# Mutating a minibinder against a pyridoxamine 5'-phosphate oxidase family protein

Target, a Streptosporangiaceae protein or possibly one domain of it: MMELSDLEGLRLVSVTAALFTHRSDAPELLHVWLRLETTTVVVRDTADWALRITPDEPEESYAMEELGSRVDIVPAPAEVPFVRHVGERLVRVTKGFDAEDPARWVEAEFVFETGRVIAEAFGGDLRLSRGPG

Starting minibinder, 82 residues: PPPKKLSLQVRVRDPETGEIEIFDQPMDADGLAVALELVEASIGGTVEVELDGRVLHVKVTRVRLLANSPDEVVVIFEVDLL

Predicted starting complex, target first:
């Protein structure tokens, strides 16, 4: 079992995104893979409304043609907050838990050399943002 | 690669109360029929759908995906009850 502390000190090499597109709508981020020096992890929201960060490699793009939708696996667009930290070492990762269910992991703060990224599990959405400082 | 297991979820929001009822459906013939009606309605469109034996008149507000695991995805339709 991987511990998040195992990621600390590793340099972020690249970021790959899974982008969901339905018909002609704007793509939406599903999850990301963070390629670090010695391991790659996926950051995703799950059906039990919890954050999951586990070892995983990017998959191939796929489609649900009858529904007019697809998932493209691509280098993460620049607006994905992790992208600005490519080349930086991950200094620390900390977990945040739900206030009403303390066993449910809903948030992770990734501290890089020049800033922070907050990942949140939010009702089946993965939300990524810049953290304070 | 093995094919992904596809399932359907419809999240019905009552705009007067803010309550959300979640309907999970396997993507069998009945689930696919519901999904196709929701796709045909498009975002902002309205349609009547049958969920758990209930006929609901809804407005489609969002289509989402939850990639629950490497081999399972859930297509989520968010709808407002009319």
């Amino acid at each position: 079992m991987m511990e998040l502390s195992d990621l600390e000190g590793l340099r972020l090499v690249s970021v790959t995104a899974a982008l969901f597109t339905h018909r002609s709508d704007a793509p939406e981020l599903l999850h990301v893979w963070l390629r670090l020096e010695t391991t790659t992890v996926v950051v995703r929201d799950t059906a039990d409304w919890a954050l999951r960060i586990t070892p995983d490699e990017p998959e191939e793009s796929y489609a649900m043609e009858e529904l007019g939708s697809r998932v493209d696996i691509v280098p993460a667009p620049a607006e994905v907050p992790f992208v600005r930290h490519v080349g930086e070492r991950l200094v620390r990762v900390t977990k945040g838990f739900d206030a009403e269910d303390p066993a449910r992991w809903v948030e992770a703060e990734f501290v890089f050399e020049t800033g922070r990224v907050i990942a949140e599990a939010f009702g089946g959405d993965l939300r990524l943002s810049r953290g304070p400082g | 690669p093995p094919p992904k297991k596809l399932s359907l979820q419809v999240r019905v929001r009552d705009p007067e109360t803010g309550e959300i009822e979640i309907f999970d459906q396997p993507m069998d013939a009945d689930g696919l029929a519901v999904a196709l009606e929701l796709v045909e309605a498009s975002i902002g469109g309205t349609v009547e759908v049958e969920l758990d034996g209930r006929v609901l008149h809804v407005k489609v507000t969002r289509v989402r995906l939850l990639a629950n695991s490497p081999d399972e995805v859930v297509v989520i339709f968010e709808v407002d009850l009319l």

The target site combined a hydrophobic surface (F20, L30, W49, Y62, M64, L67) with charged residues (R23, E28, E59, E66, D125) and exposed loop backbone around G123. The binder met it mainly with strands 4 and 5, helix 1 and its N-terminal stretch.

All structures and outcomes here were computed, so experiments might tell a different story. Each variant was built on and compared with the reference, the best design up to that point.

## K4Y/I43F/L65A

K4Y/I43F/L65A was predicted to be harmful. Binder position 4 lost its salt bridge to target E59 and its contact with Y62. On strand 4, leucine had reached target F20, L30 and M64, whereas alanine reached only F20. The new phenylalanine leaned against target R23, apparently too little compensation.

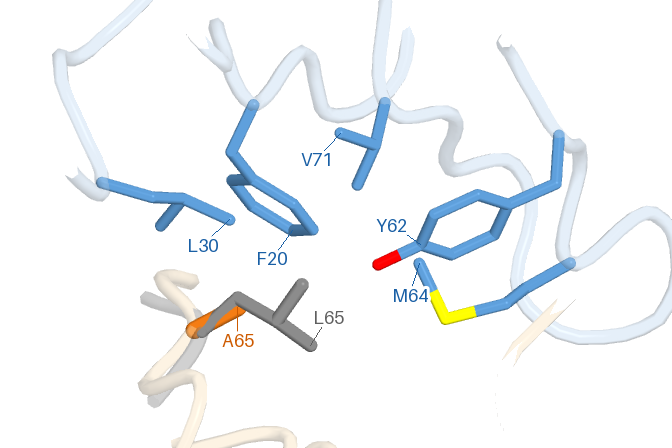
L65A near target F20, L30 and M64, with the old side chain gray, the new one orange and target residues blue. Dashes in these pictures mark polar contacts in a single prediction; the discussion ignores those that don't recur across predictions.

## R64K

R64K came out as harmless in the prediction, ranking level with the reference, which was retained. Lysine kept this strand 4 position's salt bridge to target D125 and hydrogen bond to the G124 backbone, though not the bond to G123. A long, positive side chain seemed sufficient.

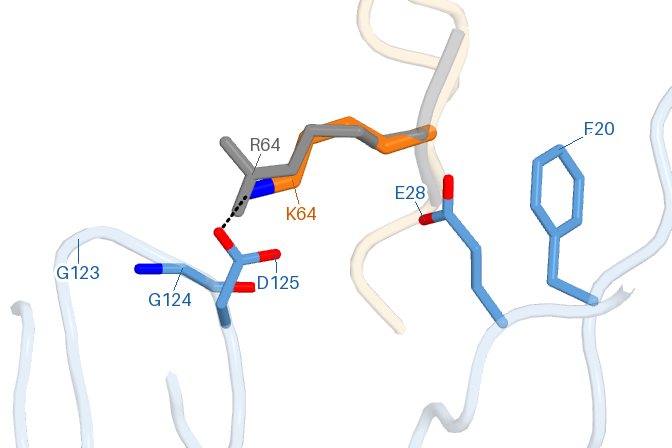
R64K beside target G123, G124 and D125.

## D80E

The prediction for D80E was neutral, and it was not adopted. Neither acid made lasting contact with the target from this spot on strand 5. Binder R64 lost its bond to target G124 at no evident cost.

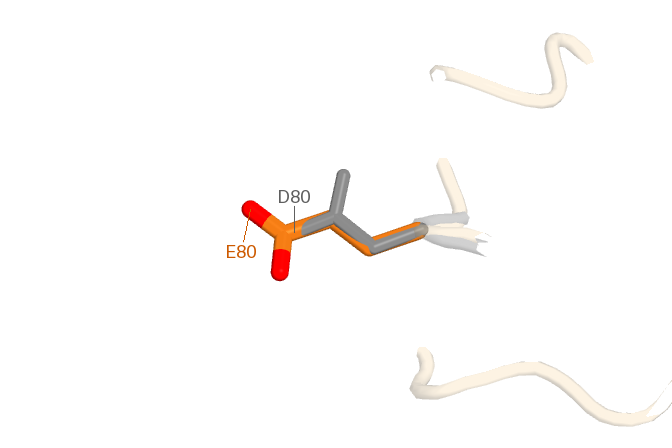
D80E, with no target residue near enough to draw.

## K4Y

On its own, K4Y was predicted to be harmful. Tyrosine lay against target Y62, as the loop lysine had, but could not form the salt bridge to E59. Losing that charge pair was the likely cost.

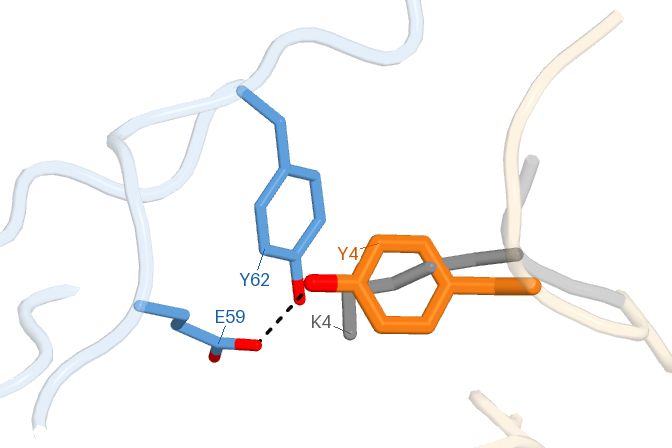
K4Y with target E59 and Y62.

## R64S

R64S was predicted to be very harmful, and the binder could no longer be placed reliably. Serine is short and uncharged, so it presumably could not replace the links to target D125 and the neighboring backbone, which lysine had largely preserved.

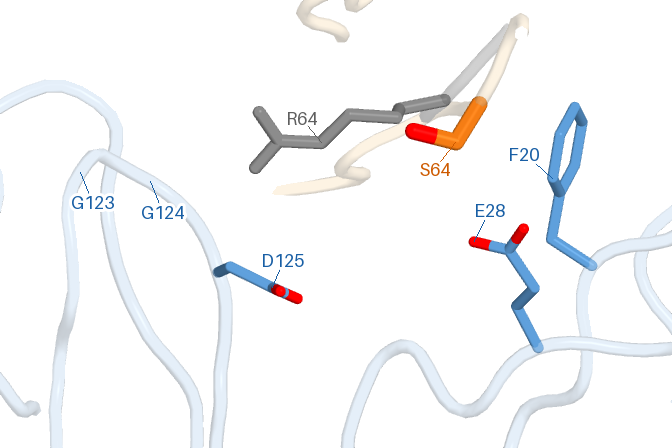
R64S near target G123, G124 and D125.

## L6H

A severely harmful effect was predicted for L6H, with no dependable binding arrangement. The strand 1 leucine had rested on target M64. A more polar, rigid ring probably suited that greasy contact poorly.

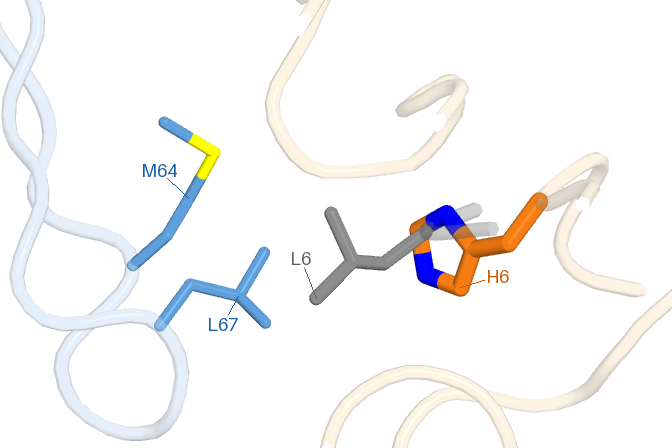
L6H beside target M64 and L67.

## A35L

A35L was also predicted to be very harmful. Leucine in helix 1 made fuller contact with target L67, which alanine had only grazed. However, binder L6 left target M64, and binder V39 stopped packing against H22 and R23. The extra bulk may have pushed the surfaces apart.

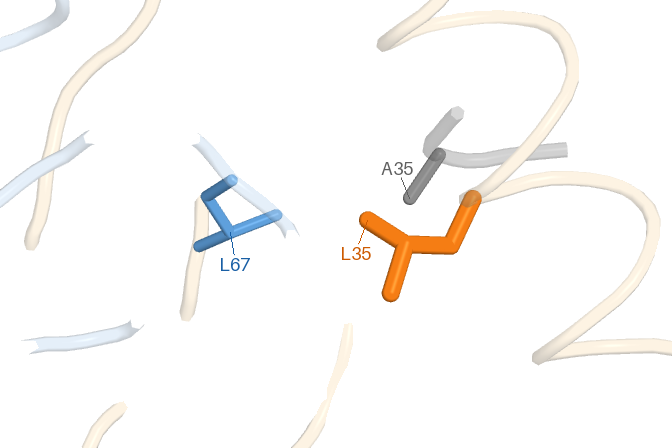
A35L facing target L67.

## L36Y

The model rated L36Y as harmful. The helix 1 leucine had only brushed target E66 and L67, while tyrosine settled against E66. The contacts did not explain the decline.

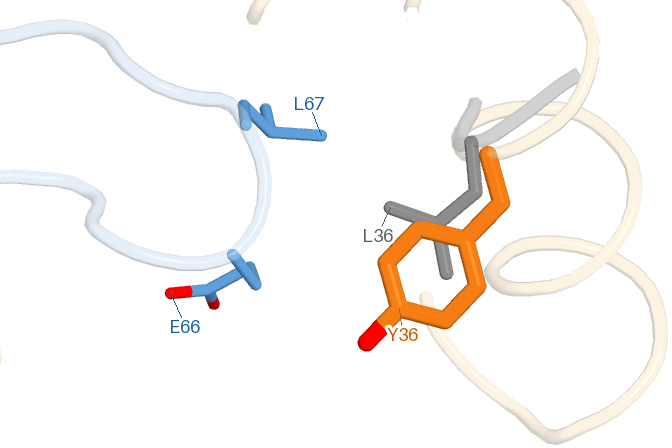
L36Y near target E66 and L67.

## R11H/L36M/R62Q

Together, R11H/L36M/R62Q were predicted to be very harmful, leaving the complex uncertain. Binder R11 had lain against target W49 and bonded to the G123 backbone, and binder R62 had paired with E28 and D125. Removing both arginines plausibly mattered more than changing the peripheral L36, though the effects were not separated.

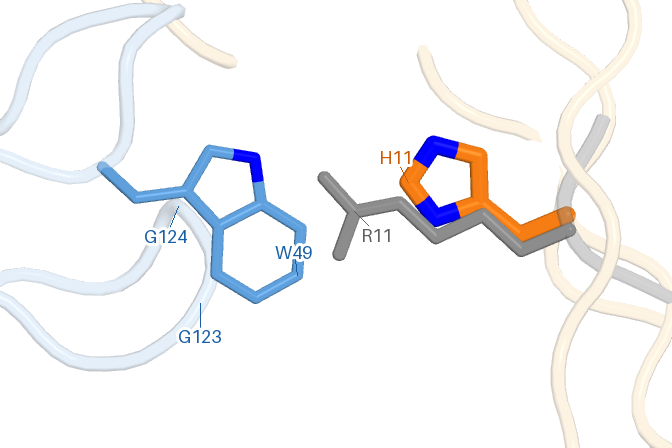
R11H near target W49, G123 and G124, with the variant laid onto the earlier design's pose.

## K4M/R11M/S42F

K4M/R11M/S42F had a strongly harmful predicted effect. Neither methionine held a target contact, so the links to E59, Y62, W49 and G123 at those positions disappeared. Phenylalanine in helix 1 traded serine's hydrogen bond to target R23 for packing. Hydrophobic groups seemed poor substitutes for this set of polar ones.

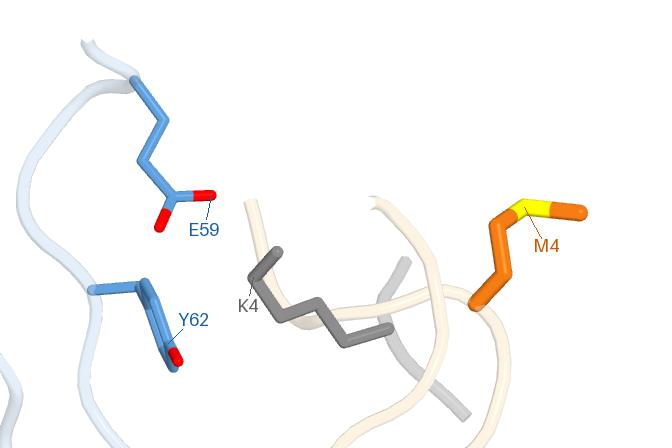
K4M with target E59 and Y62.

## L66F

L66F was predicted to be harmless but no improvement, so the reference stayed. The strand 4 phenylalanine kept leucine's contacts with target T46 and A47 but not G124. Binder K4 let go of target E59 and Y62, while binder P1 and P3 engaged target A63 and M64, perhaps offsetting that loss.

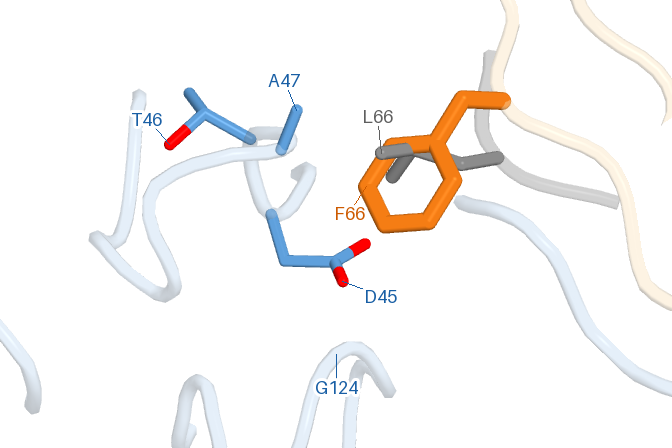
L66F beside target T46, A47 and G124.

## L65N

The prediction for L65N was harmful. Asparagine still touched target F20, L30 and M64, just as leucine had. Burying a polar amide among those hydrophobic residues probably cost hydration without repaying it in hydrogen bonds.

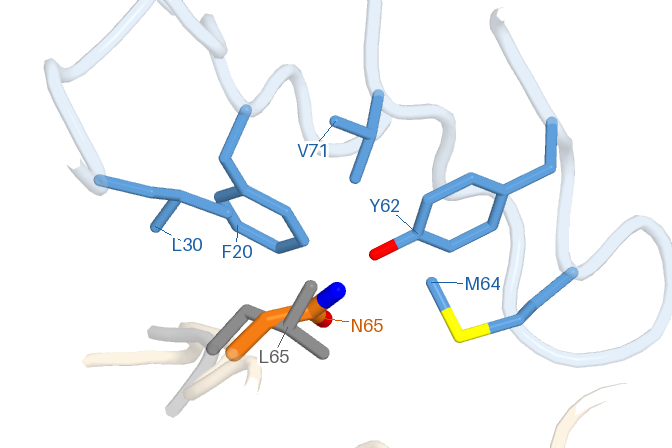
L65N among target F20, L30 and M64.

## I43D/L66K/V75A

I43D/L66K/V75A was predicted to be very harmful, and no trustworthy complex emerged. The mutations put charges at a marginal loop position and at the contact with target T46 and A47, and shortened the valine touching target L67. No single mutation could be blamed.

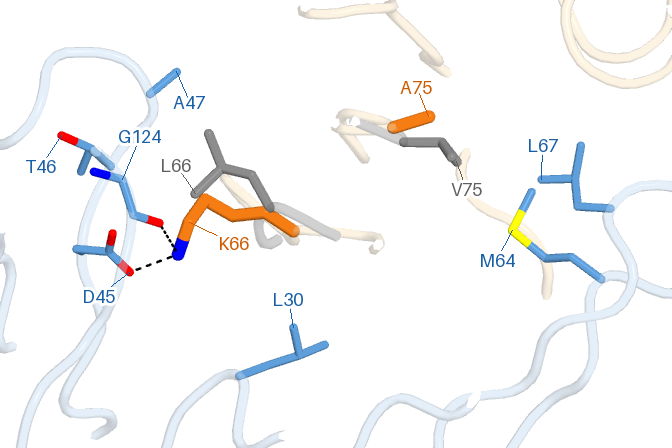
L66K and V75A near target T46, A47 and L67.

## V75H

V75H was predicted to be helpful and became the reference. Histidine on strand 5 preserved valine's contact with target L67 and added a hydrogen bond to S69. Its ring could offer both a packing surface and a polar nitrogen, which likely outweighed binder V39's lost packing against target R23.

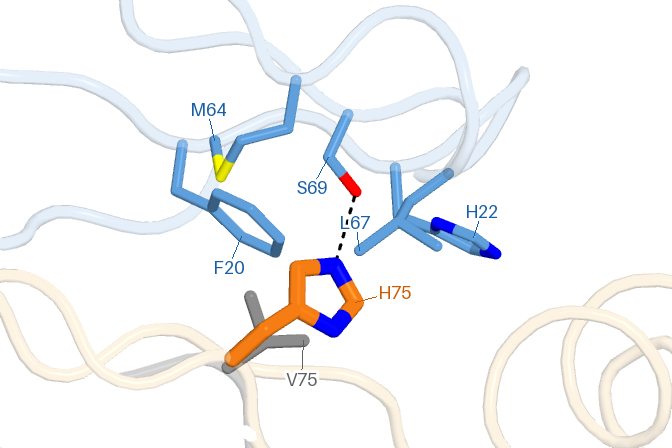
V75H beside target L67 and S69.

## L32R/I43D/L66A

A helpful effect was predicted for L32R/I43D/L66A, and all three were carried forward. The helix 1 leucine had hardly reached target E66, whereas arginine formed a salt bridge with it. D43 remained marginal, and A66 retained only the contact with target A47. Binder M27 also met target L67, and binder S42 bonded to H22. The salt bridge was an attractive explanation, but no variant isolated it.

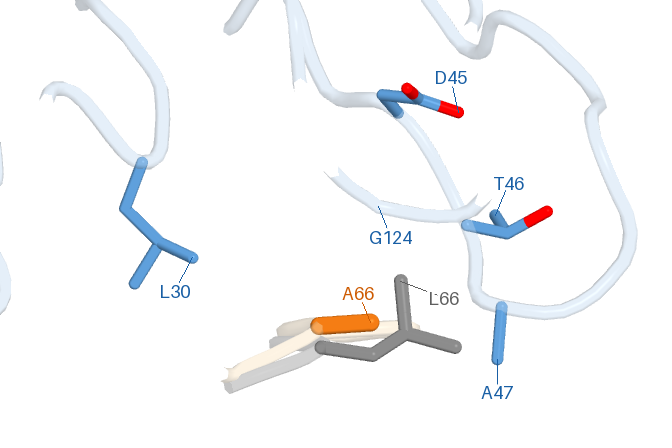
L66A near target T46, A47 and G124.

## R32L/A66S/V73P

Against the updated reference, R32L/A66S/V73P was predicted to be very harmful. Leucine exchanged the salt bridge to target E66 for contact with L67. Serine only skimmed target A47, and proline drew back from target Y62, possibly distorting strand 5. Binder K4 also lost its partners.

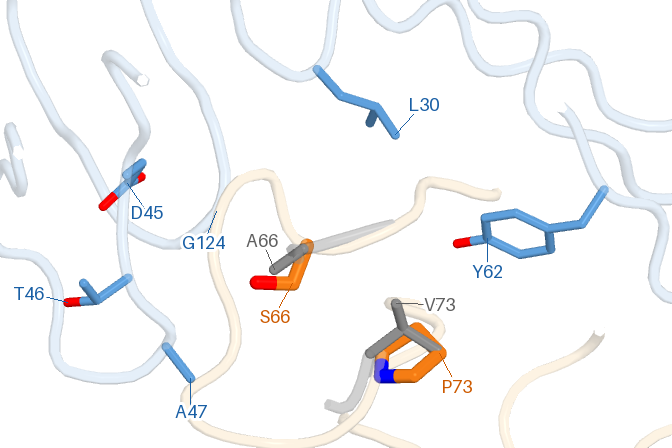
A66S and V73P near target T46, A47 and Y62.

## I22Y/S42I/A67I

I22Y/S42I/A67I came out as harmful in the model. Tyrosine on strand 2 loosened the contact with target W49, and I42 could not make serine's hydrogen bonds to target H22 and R23. Binder I67 added packing against target H31 and R44, and binder D43 paired with R23, but these gains apparently fell short.

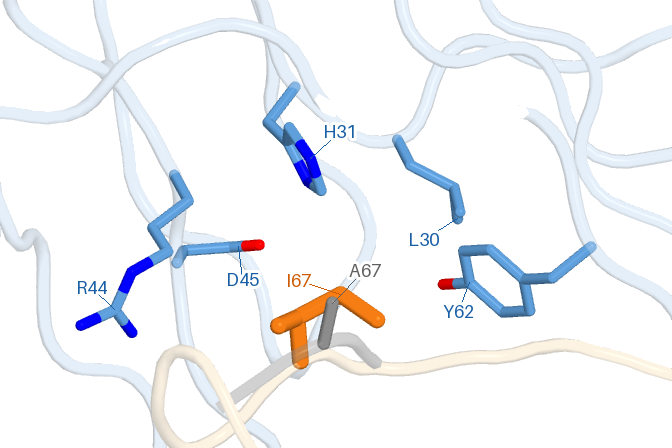
A67I beside target L30, H31 and R44.

## K4R/V39L/V73P

The predicted effect of K4R/V39L/V73P was very harmful. Arginine preserved lysine's contacts with target E59 and Y62. Leucine in helix 1 shifted its packing from target H22 to R23, and binder S42 lost its bond to H22. Proline again had little contact with target Y62, making it a suspect, though it was never tested alone.

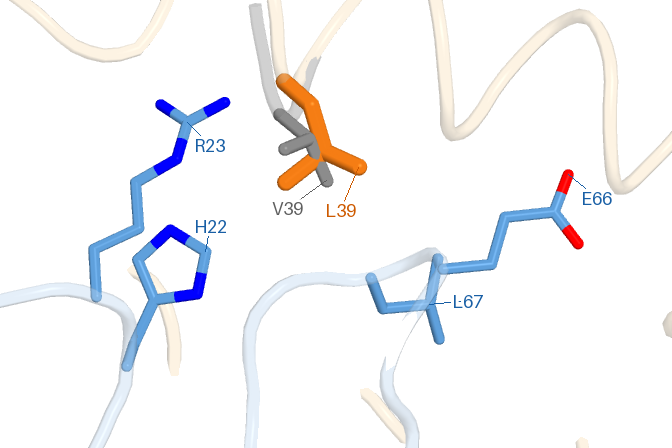
V39L near target H22, R23 and L67.

## R11L/L65V/A66P

R11L/L65V/A66P was predicted to be very harmful. L11 lost arginine's contact with target W49 and its bonds to the A47 and G123 backbone. The shorter V65 no longer reached target M64. P66 left target A47 and, lacking a backbone NH, may have disturbed strand 4.

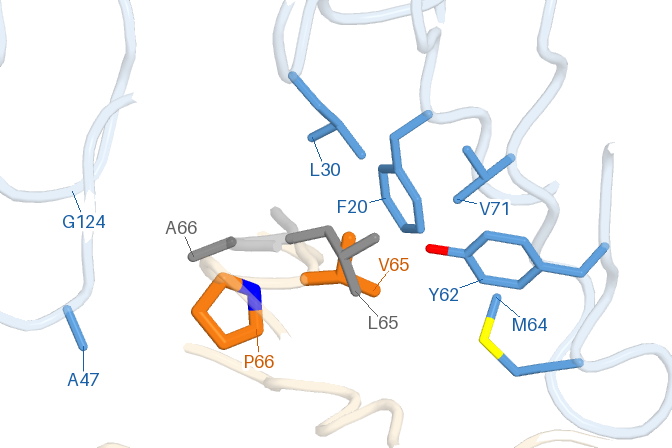
L65V and A66P near target F20, L30, A47 and M64.

## The best design and what this target wants

The best design carried L32R/I43D/L66A/V75H and was predicted to be far better than the start, with a confidently modelled interface.

Final sequence: PPPKKLSLQVRVRDPETGEIEIFDQPMDADGRAVALELVEASDGGTVEVELDGRVLHVKVTRVRLAANSPDEVVHIFEVDLL

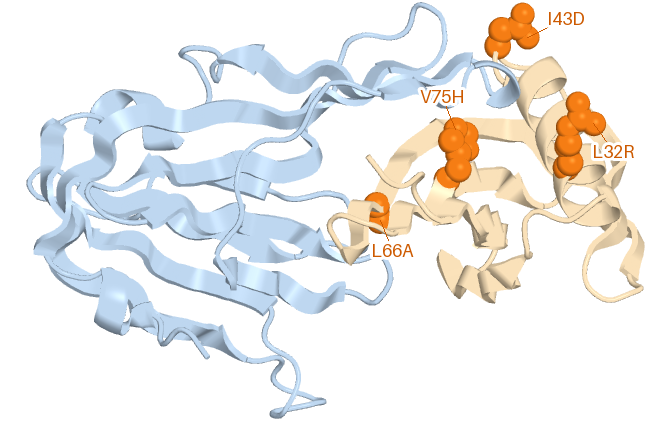
The final complex, with the target pale blue, the binder pale orange and side chains that differ from the start as orange spheres.

The predictions favored a hydrophobic center, with binder L65 against target F20, L30 and M64, and binder L6 against M64. Binder V39, V63 and V73 extended this packing. At binder position 75, histidine was preferred over valine, reaching both target L67 and S69.

Around that center, they favored long, positive side chains. Binder position 64 accepted arginine or lysine near target D125, and position 4 preferred lysine to tyrosine near E59. The best design also had R11 at target W49, R62 at E28 and D125, R32 at E66, and S42 bonding to H22 and R23, although these were only ever changed in combinations. Binder position 66 accommodated leucine, phenylalanine or, alongside other mutations, alanine.

The predictions disfavored polar replacements for binder L6 or L65, a short neutral residue at 64, leucine at 35 and tyrosine at 36. Strand prolines appeared only in very harmful combinations. Added contact alone was a poor guide, and the favored designs matched each side chain's size and polarity to the surface it faced.